Interviewer: The target is a DUF2175 domain-containing protein from Acidiplasma: MEYNCYLCNKTIKTGEKFTFTKEGSVHLDCFISNKRKSLDEGRLEYLRTLSLILDYELTYLIQLLSLRTDDKESQELVRKRITAIEKESGETTNLIYNL

The starting nanobody, numbered sequentially along its chain, is: EVQLVESGGGLVQPGGSLRLSCAASGRISSSNPMAWYRQAPGKGRELVAGILGSGSTKYADSVKGRFTISRDNAKNTLYLQMNSLRPEDTAVYYCVALALYEALLIYDPDLQYAYWGQGTLVTVSS

Predicted starting complex, target first:
């Protein structure tokens, strides 16, 4: 099963950072670049801050998904952290989308 | 807490039909990818059908044209309509839900952080 970036129309590959908006799935870099083109110069520093936060959130999410353990208690903790960081990255995405 | 509860399995003759249901609860929403896996006696688990949050679907070649995966978002329920059943379809069928970002980003290996139902047995026998 595949996700496609709604901005570049290319398949999102394993390990690439991406997020979701109401328009569908989108590469992180495509999302930020597109928003920068339409944004007033006075808002560019705010966009830069949000893009760094989202980048870190998605990086953490990828690392959590890659974490291997045989311990059931540890697995459950990681699963809860994945759920939490998916929520945080969704909120950051919405802030960027609505700039 | 997440729960996936399968139902609809049973004994059916070759050529018959069954409809499997999976009620999802907890943090599973219509955006989470979901799938049906099956495990025949003495075999490994194999993907039967999957559905993305977008509604895009995929089927194993062995079931294509006979099985249909669908999702009722209002009821948070996943379905598998199985038609033209064959003895080789005999297996325990599992409902699976994945984390939102897991599906294609870092999908494998063992679906360690996916949620699995308890399974429902389908037996196709004369």
């Amino acid at each position: 099963m595949e996700y496609n970036c709604y901005l570049c129309n290319k398949t999102i590959k394993t390990g690439e950072k991406f997020t979701f908006t109401k328009e569908g799935s989108v590469h992180l870099d495509c999302f930020i670049s597109n928003k920068r083109k339409s944004l007033d110069e006075g808002r560019l520093e705010y966009l830069r801050t949000l893009s760094l936060i989202l980048d870190y959130e998605l990086t953490y999410l990828i690392q959590l998904l890659s974490l291997r353990t045989d311990d059931k208690e540890s697995q459950e903790l990681v699963r809860k952290r994945i759920t939490a960081i998916e929520k945080e990255s969704g909120e950051t995405t919405n802030l960027i989308y609505n700039l | 807490e997440v729960q996936l509860v399968e139902s609809g399995g049973g004994l059916v003759q070759p050529g018959g039909s069954l409809r499997l249901s999976c009620a999802a609860s907890g943090r599973i929403s219509s955006s989470n990818p979901m799938a049906w896996y099956r495990q025949a006696p003495g075999k490994g688990r194999e993907l039967v059908a999957g559905i993305l949050g977008s509604g895009s679907t995929k089927y194993a070649d062995s079931v294509k044209g006979r099985f249909t995966i669908s999702r009722d978002n209002a009821k948070n329920t996943l379905y598998l309509q199985m038609n033209s059943l064959r003895p080789e379809d005999t297996a325990v069928y599992y409902c699976v839900a994945l984390a939102l970002y897991e599906a294609l980003l870092i999908y494998d290996p063992d679906l360690q952080y996916a949620y699995w139902g308890q399974g429902t047995l389908v037996t196709v026998s004369s």

Designer: All structures and binding effects here are computed and would need experiments to confirm them.

Interviewer: What do Ala99Pro and Tyr113Trp do in the binder's CDR3?

Designer: Ala99 grazes target Leu65, Ile82 and Glu86, while Tyr113 lies against target Leu67, Gln75, Val78, Arg79 and Ile82. Predicted binding is improved, and both mutations stay. Pro99 packs against Leu65 and Ile82, and Trp113 adds packing and a hydrogen bond to Leu65's backbone. Together they probably fill this largely hydrophobic surface better.

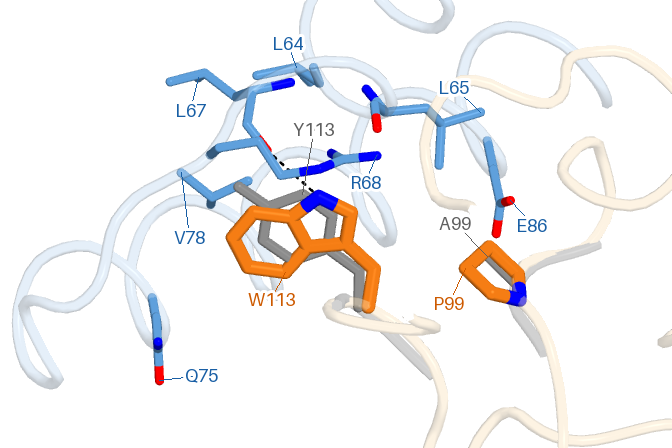
Tyr113Trp and Ala99Pro near target Leu65 and Leu67, with old side chains gray, new ones orange and target residues blue. These views use one predicted model apiece and draw its polar contacts as dashes; some don't hold up in repeat predictions, and the text doesn't count them.

Interviewer: What about Leu100Gly, Gln112Tyr and Tyr115Gln?

Designer: On the target, Leu100 contacts Phe20 and Glu86, Gln112 meets Arg68, Thr69 and Arg79, and Tyr115 rests on Arg79. This mutant is computed to be unfavorable. The binder shifts, position 100 leaves Phe20, and position 112 loses its backbone hydrogen bond to Arg79. Glycine may also loosen the loop.

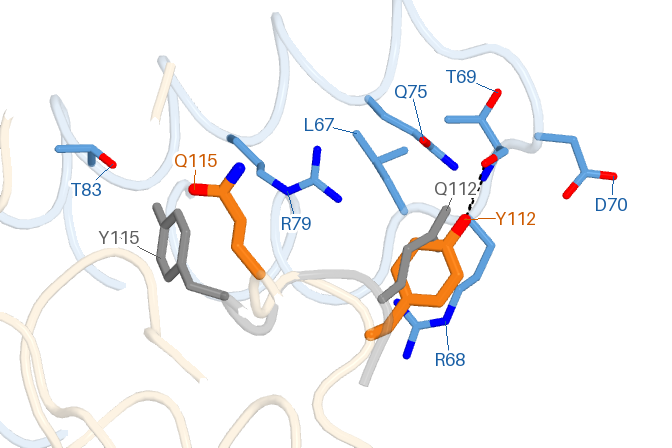
Gln112Tyr and Tyr115Gln near target Arg68, Thr69 and Arg79.

Interviewer: And Thr57Gly, Asp108Ser and Trp113Gln?

Designer: Thr57 in CDR2 brushes target Met1, Asp108 forms a salt bridge with target Arg68, and Trp113 sits between target helices. The combination is expected to reduce affinity. No reliable complex emerges, plausibly because a charge pair and a large ring disappear together.

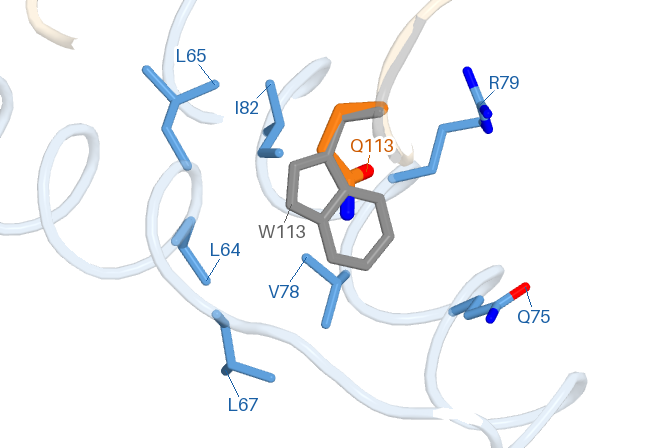
Trp113Gln among target Leu67, Val78 and Ile82.

Interviewer: How do Leu100Tyr, Glu102Met and Ala114Trp fare?

Designer: Leu100 touches target Phe20, Glu102 skims target Leu65, and Ala114's backbone hydrogen-bonds to target Arg79. Predicted binding is reduced. Met102 reaches target Phe18 and Leu61, but Tyr100 leaves Phe20 and Trp114 loses the hydrogen bond, which may outweigh that gain.

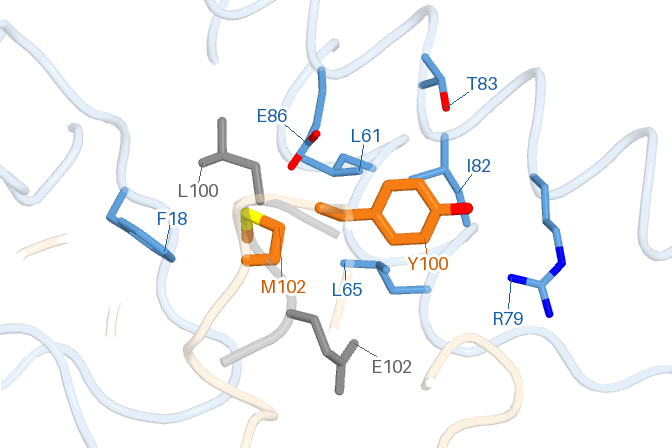
Leu100Tyr and Glu102Met near target Phe18, Leu61 and Glu86.

Interviewer: What happens with Tyr101Trp, Leu104Tyr and Trp113Phe?

Designer: Tyr101 nestles among target Phe18, Phe20, Leu58 and Leu61, hydrogen-bonding to Thr19 and Glu86. Leu104 meets target Glu2, Tyr3 and Phe18, and Trp113 bonds to the target backbone. The set is computed to be unfavorable, with no dependable binding arrangement. Aromatic rings are probably not interchangeable here, since their shapes and hydrogen-bonding groups differ.

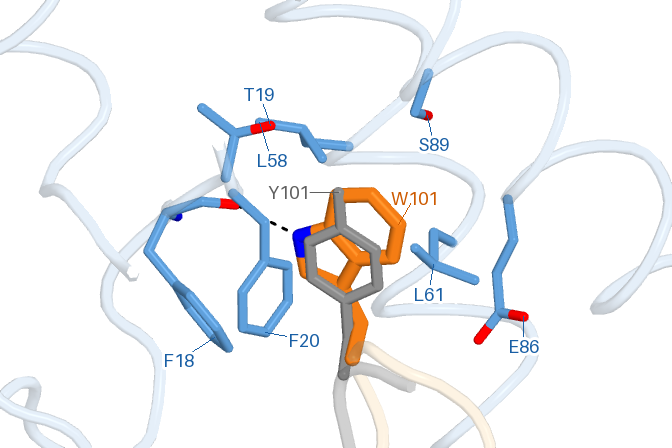
Tyr101Trp beside target Phe18, Thr19 and Phe20.

Interviewer: What of Ile51His with Asp108Glu?

Designer: Ile51 in CDR2 hardly reaches target Met1, and Asp108 pairs with target Arg68. Predicted binding is reduced, and the binder's placement becomes uncertain. The negative charge survives, so glutamate's extra length or histidine's effect on CDR2 could be responsible.

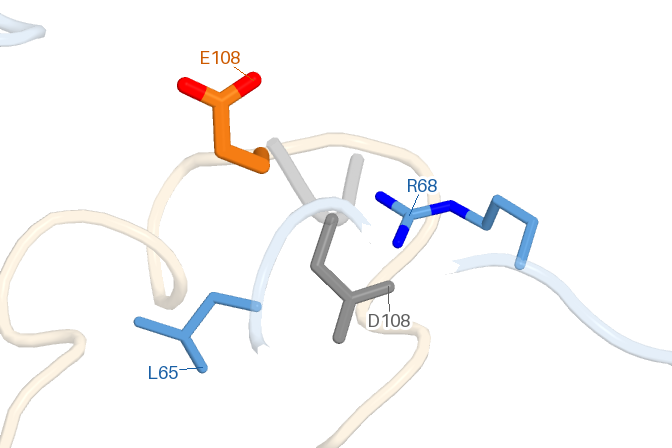
Asp108Glu overlaid on the earlier pose, near target Leu65 and Arg68.

Interviewer: And Leu52Ile alone?

Designer: Leu52 in CDR2 lies along target Met1, Glu2 and Tyr3. The mutation is expected to enhance affinity and joins the best design so far. Ile52 touches the same residues, so contacts don't explain the gain, though branching nearer the backbone might steady the loop.

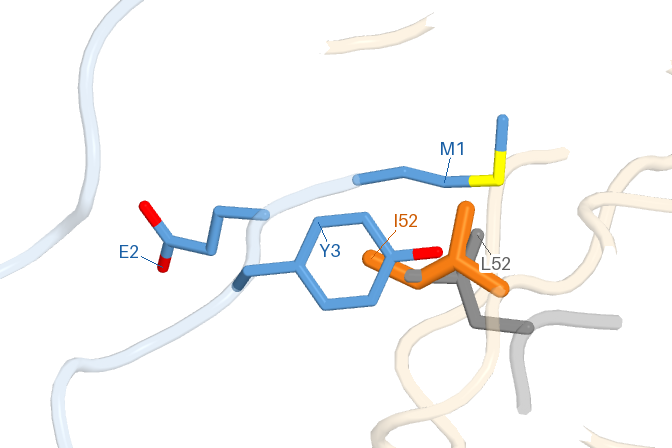
Leu52Ile against target Met1, Glu2 and Tyr3.

Interviewer: What does Leu105Ala do?

Designer: Leu105 in CDR3 leans on target Ile62 and Leu65. Shortening it is computed to be unfavorable. Ala105 makes no lasting contact, and binder Leu104 loses target Phe18, suggesting weaker hydrophobic packing in this version of the loop.

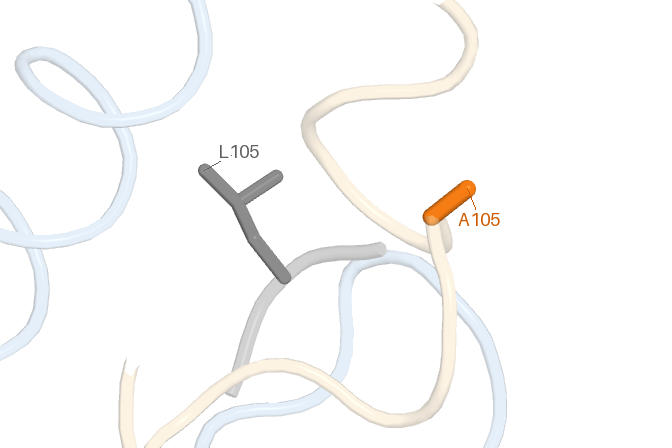
Leu105Ala, with the old binder overlaid on the new pose.

Interviewer: How about Pro33Trp, Ser54Met and Leu105Tyr?

Designer: Pro33 in CDR1 and Ser54 in CDR2 graze target Tyr3, while Leu105 covers target Ile62 and Leu65. Predicted binding is greatly reduced. The binder moves, Trp33 meets target Met1, Met54 has no steady partner, and Tyr105 leaves the helix. The added bulk may not fit the earlier orientation.

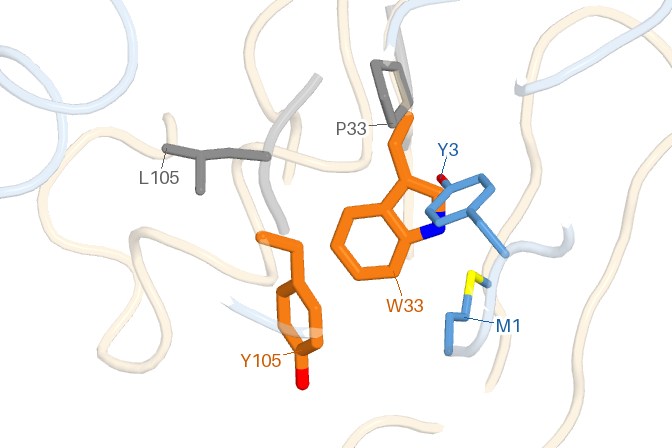
Leu105Tyr and Pro33Trp near target Met1 and Tyr3, with the old binder overlaid on the new pose.

Interviewer: What follows from Gly53Tyr, Lys58Trp and Leu104Ser?

Designer: Gly53 brushes target Tyr3, Lys58 rests on target Met1, and Leu104 on target Phe18. This mutant is expected to reduce affinity sharply. It has no trustworthy pose, perhaps because the rings crowd CDR2 while serine removes a hydrophobic contact.

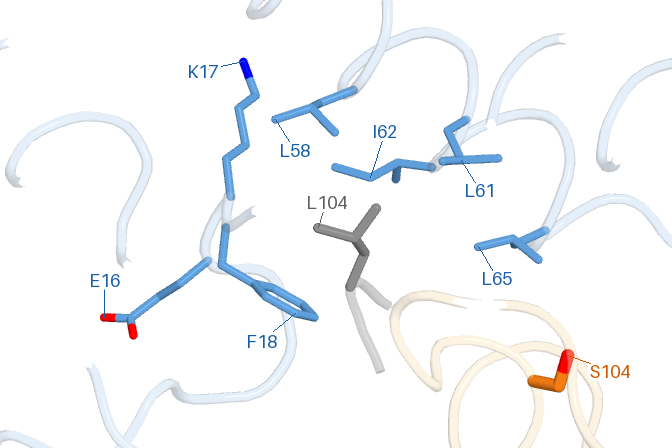
Leu104Ser overlaid on the earlier pose, near target Phe18, Leu61 and Ile62.

Interviewer: And Ile52Arg, Leu104Phe and Trp113Tyr?

Designer: Ile52 lines the target's N-terminus, Leu104 touches its Phe18, and Trp113 spans its Leu65, Leu67 and neighboring helix. The result is computed to be strongly unfavorable. Arg52 gains a salt bridge with target Glu2 and Phe104 packs broadly, but Arg52 gives up Met1 and Tyr3, and Tyr113 loses Leu65. The new contacts apparently cannot compensate.

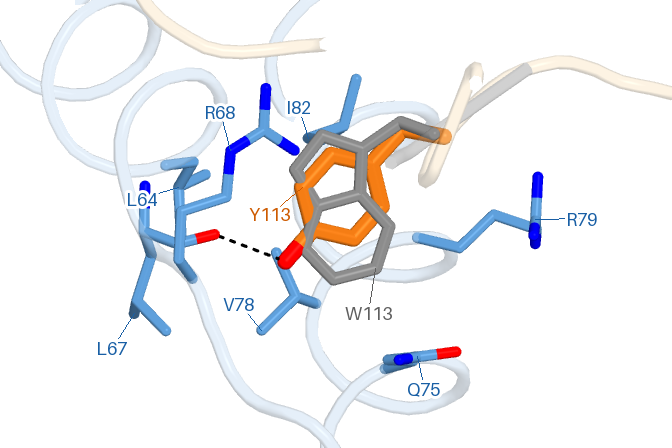
Trp113Tyr near target Leu67, Val78 and Arg79.

Interviewer: Where do Asp110Tyr, Ala114Trp and Tyr115Ala lead?

Designer: Asp110 makes a salt bridge with target Arg68, while Ala114's backbone and Tyr115 hold target Arg79. Predicted binding is much reduced, and no convincing complex forms. Disturbing the partners of both arginines is a likely cause.

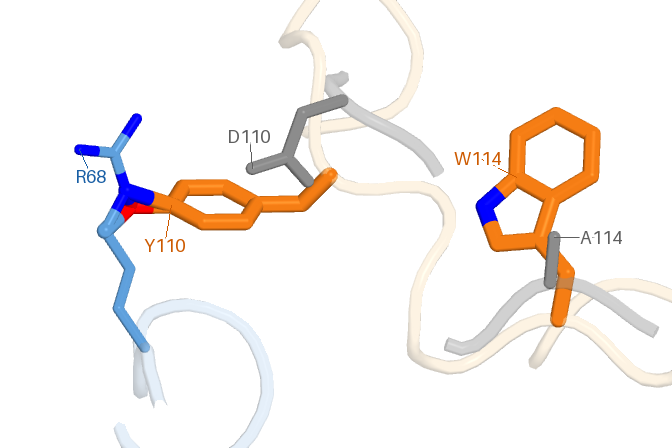
Asp110Tyr and Ala114Trp with target Arg68.

Interviewer: What about Glu102Gln, Ile106Gln and Ala114Gly?

Designer: Glu102 contacts target Leu65, Ile106 has no steady partner, and Ala114 bonds to target Arg79. This mutant is computed to be favorable, so all three carry forward. Gln102 and Gln106 only graze target Leu65 and Thr14, respectively, Gly114 keeps the backbone bond, and binder Leu104 gains target Leu58. The loop may settle better, though no single mutation can be credited.

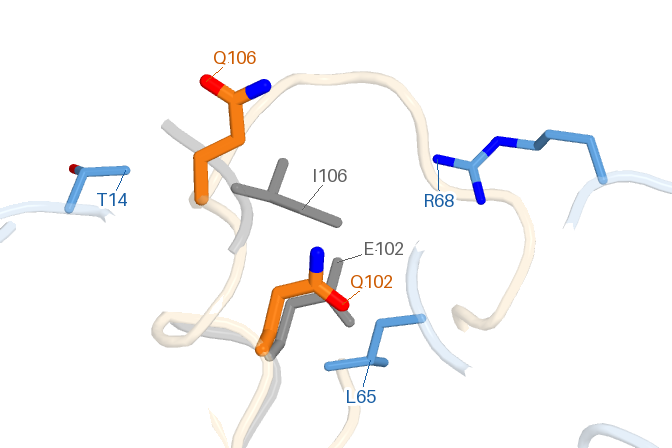
Ile106Gln and Glu102Gln near target Thr14 and Leu65.

Interviewer: How do Gly53Arg, Gln106Arg and Asp110Asn compare?

Designer: Gly53 and Gln106 lightly touch target Tyr3 and Thr14, and Asp110 pairs with target Arg68. Against the best design so far, predicted binding is reduced. Arg53 lies against target Tyr3 and Phe20, but the salt bridge goes, and binder Leu100 and Leu104 lose target Phe20 and Phe18. Those losses probably dominate.

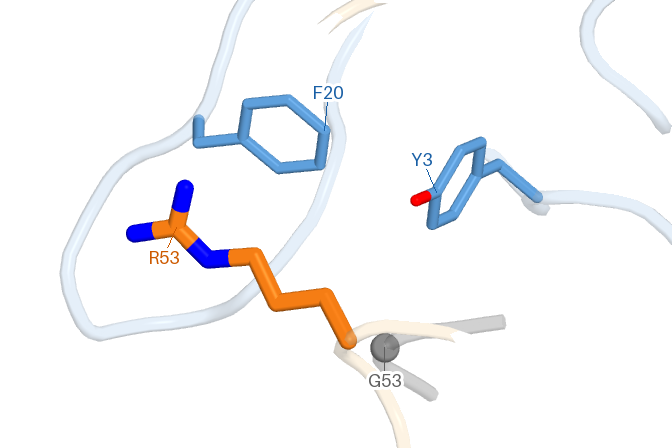
Gly53Arg beside target Tyr3 and Phe20.

Interviewer: And Ile52His, Lys58Met and Leu100Glu?

Designer: Ile52 and Lys58 contact the target's N-terminus, and Leu100 its Phe20. These mutations are expected to reduce affinity substantially. Met58 retains target Met1, but His52 loses target Glu2. Glu100 abandons Phe20 and sits near target Glu86, where like charges probably repel.

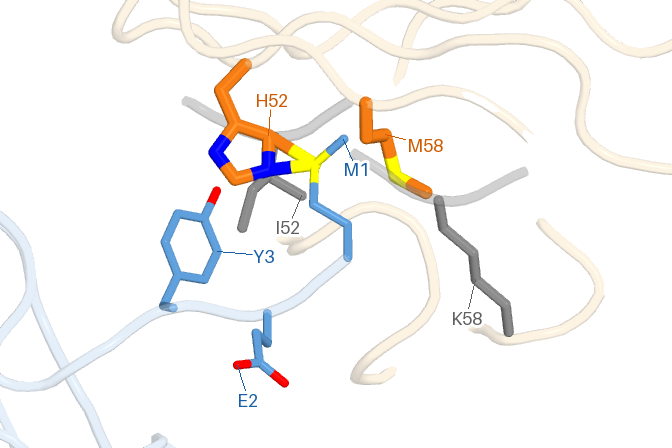
Ile52His and Lys58Met near target Met1, Glu2 and Tyr3.

Interviewer: What do Thr57Lys and Gly114Leu do?

Designer: Thr57 skims target Met1, and Gly114's backbone bonds to target Arg79. The pair is computed to be highly unfavorable, leaving no reliable placement. Like the Ala114Trp mutants, it hints that position 114 has little room, although none tests that alone.

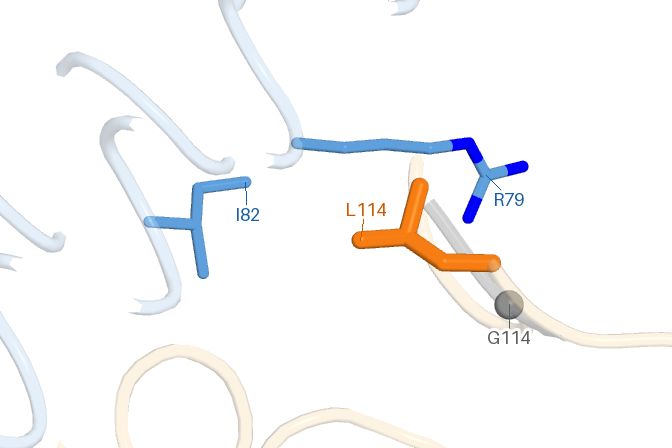
Gly114Leu overlaid on the earlier pose, near target Arg79 and Ile82.

Interviewer: What about Trp113Tyr by itself?

Designer: Trp113 now hydrogen-bonds to the backbones of target Leu64 and Leu67, amid extensive packing. With tyrosine, predicted binding is reduced. The Leu64 bond and Leu67 packing disappear, as does binder Asp110's salt bridge to target Arg68. Tryptophan's larger ring seems to suit this site better.

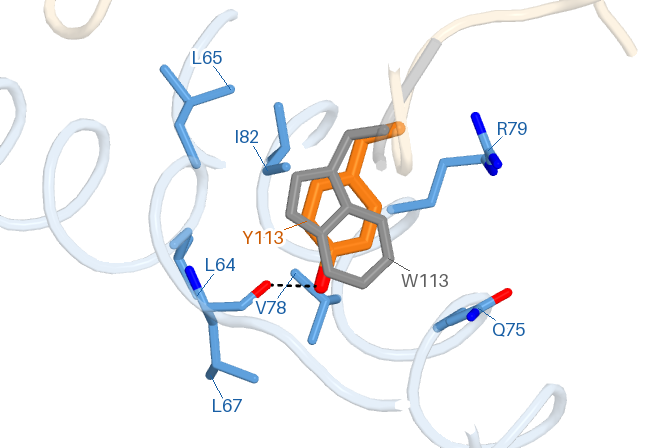
Trp113Tyr among target Leu64, Leu65 and Leu67.

Interviewer: And Ile51Leu, Leu105Ala and Tyr107Asp?

Designer: Ile51 grazes target Met1, Leu105 contacts target Leu65 and Ser66, and Tyr107 has no stable contact. The combination is expected to enhance affinity and is kept. Leu51 still grazes Met1, Ala105 retains Leu65, and Asp107 brushes target Thr14, which hardly explains the gain. Leu105Ala alone is computed to be unfavorable in an earlier design, so its companions may offset it or the altered loop may accommodate it.

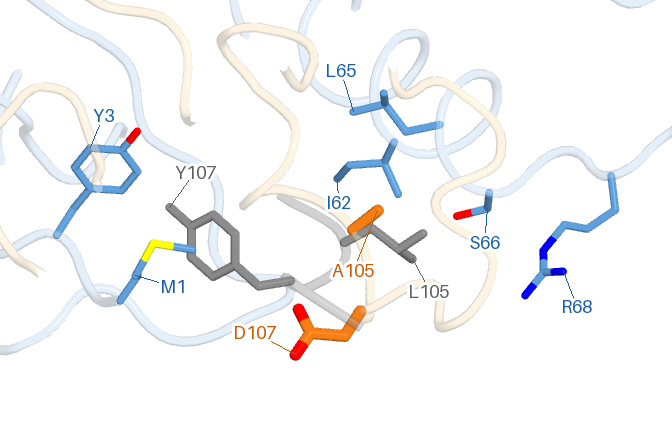
Leu105Ala and Tyr107Asp near target Ile62, Leu65 and Ser66.

Interviewer: Which design is best overall?

Designer: It carries Ile51Leu, Leu52Ile, Ala99Pro, Glu102Gln, Leu105Ala, Ile106Gln, Tyr107Asp, Tyr113Trp and Ala114Gly. Predicted binding is greatly improved over the start, with a confidently modelled interface. Its sequence is: EVQLVESGGGLVQPGGSLRLSCAASGRISSSNPMAWYRQAPGKGRELVAGLIGSGSTKYADSVKGRFTISRDNAKNTLYLQMNSLRPEDTAVYYCVALPLYQALAQDDPDLQWGYWGQGTLVTVSS

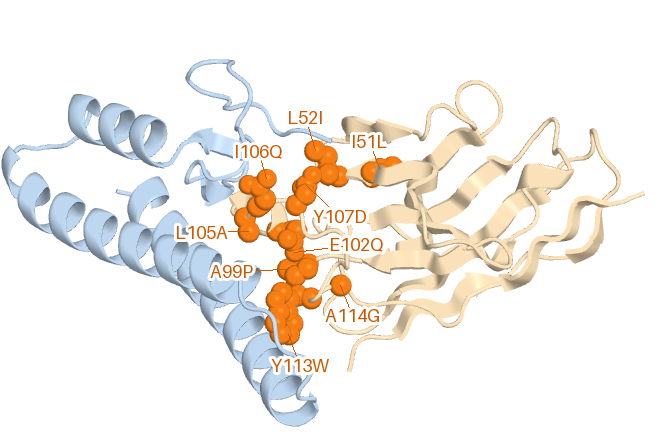
The final complex, with the target pale blue, the binder pale orange and mutated side chains as orange spheres.

Interviewer: What does this target want from a binder?

Designer: The predictions favor an interface carried mainly by CDR3. Binder Tyr101 and the leucines at 100 and 104 cover the hydrophobic patch around target Phe18, Phe20 and Leu61. Pro99 and Trp113 pack against target Leu65 and Ile82, with tryptophan also bonding to the target backbone. Aspartates at binder positions 108 and 110 pair with target Arg68, while a small residue at 114 and Tyr115 engage target Arg79. In CDR2, Ile52 suits the target's N-terminus.

The preferences for Ile52 and Trp113 rest on single mutations, while most others are inferred from combinations. With that caution, the predictions favor avoiding bulk at binder positions 53 and 114, negative charge at 100, and loss of either aspartate that meets target Arg68.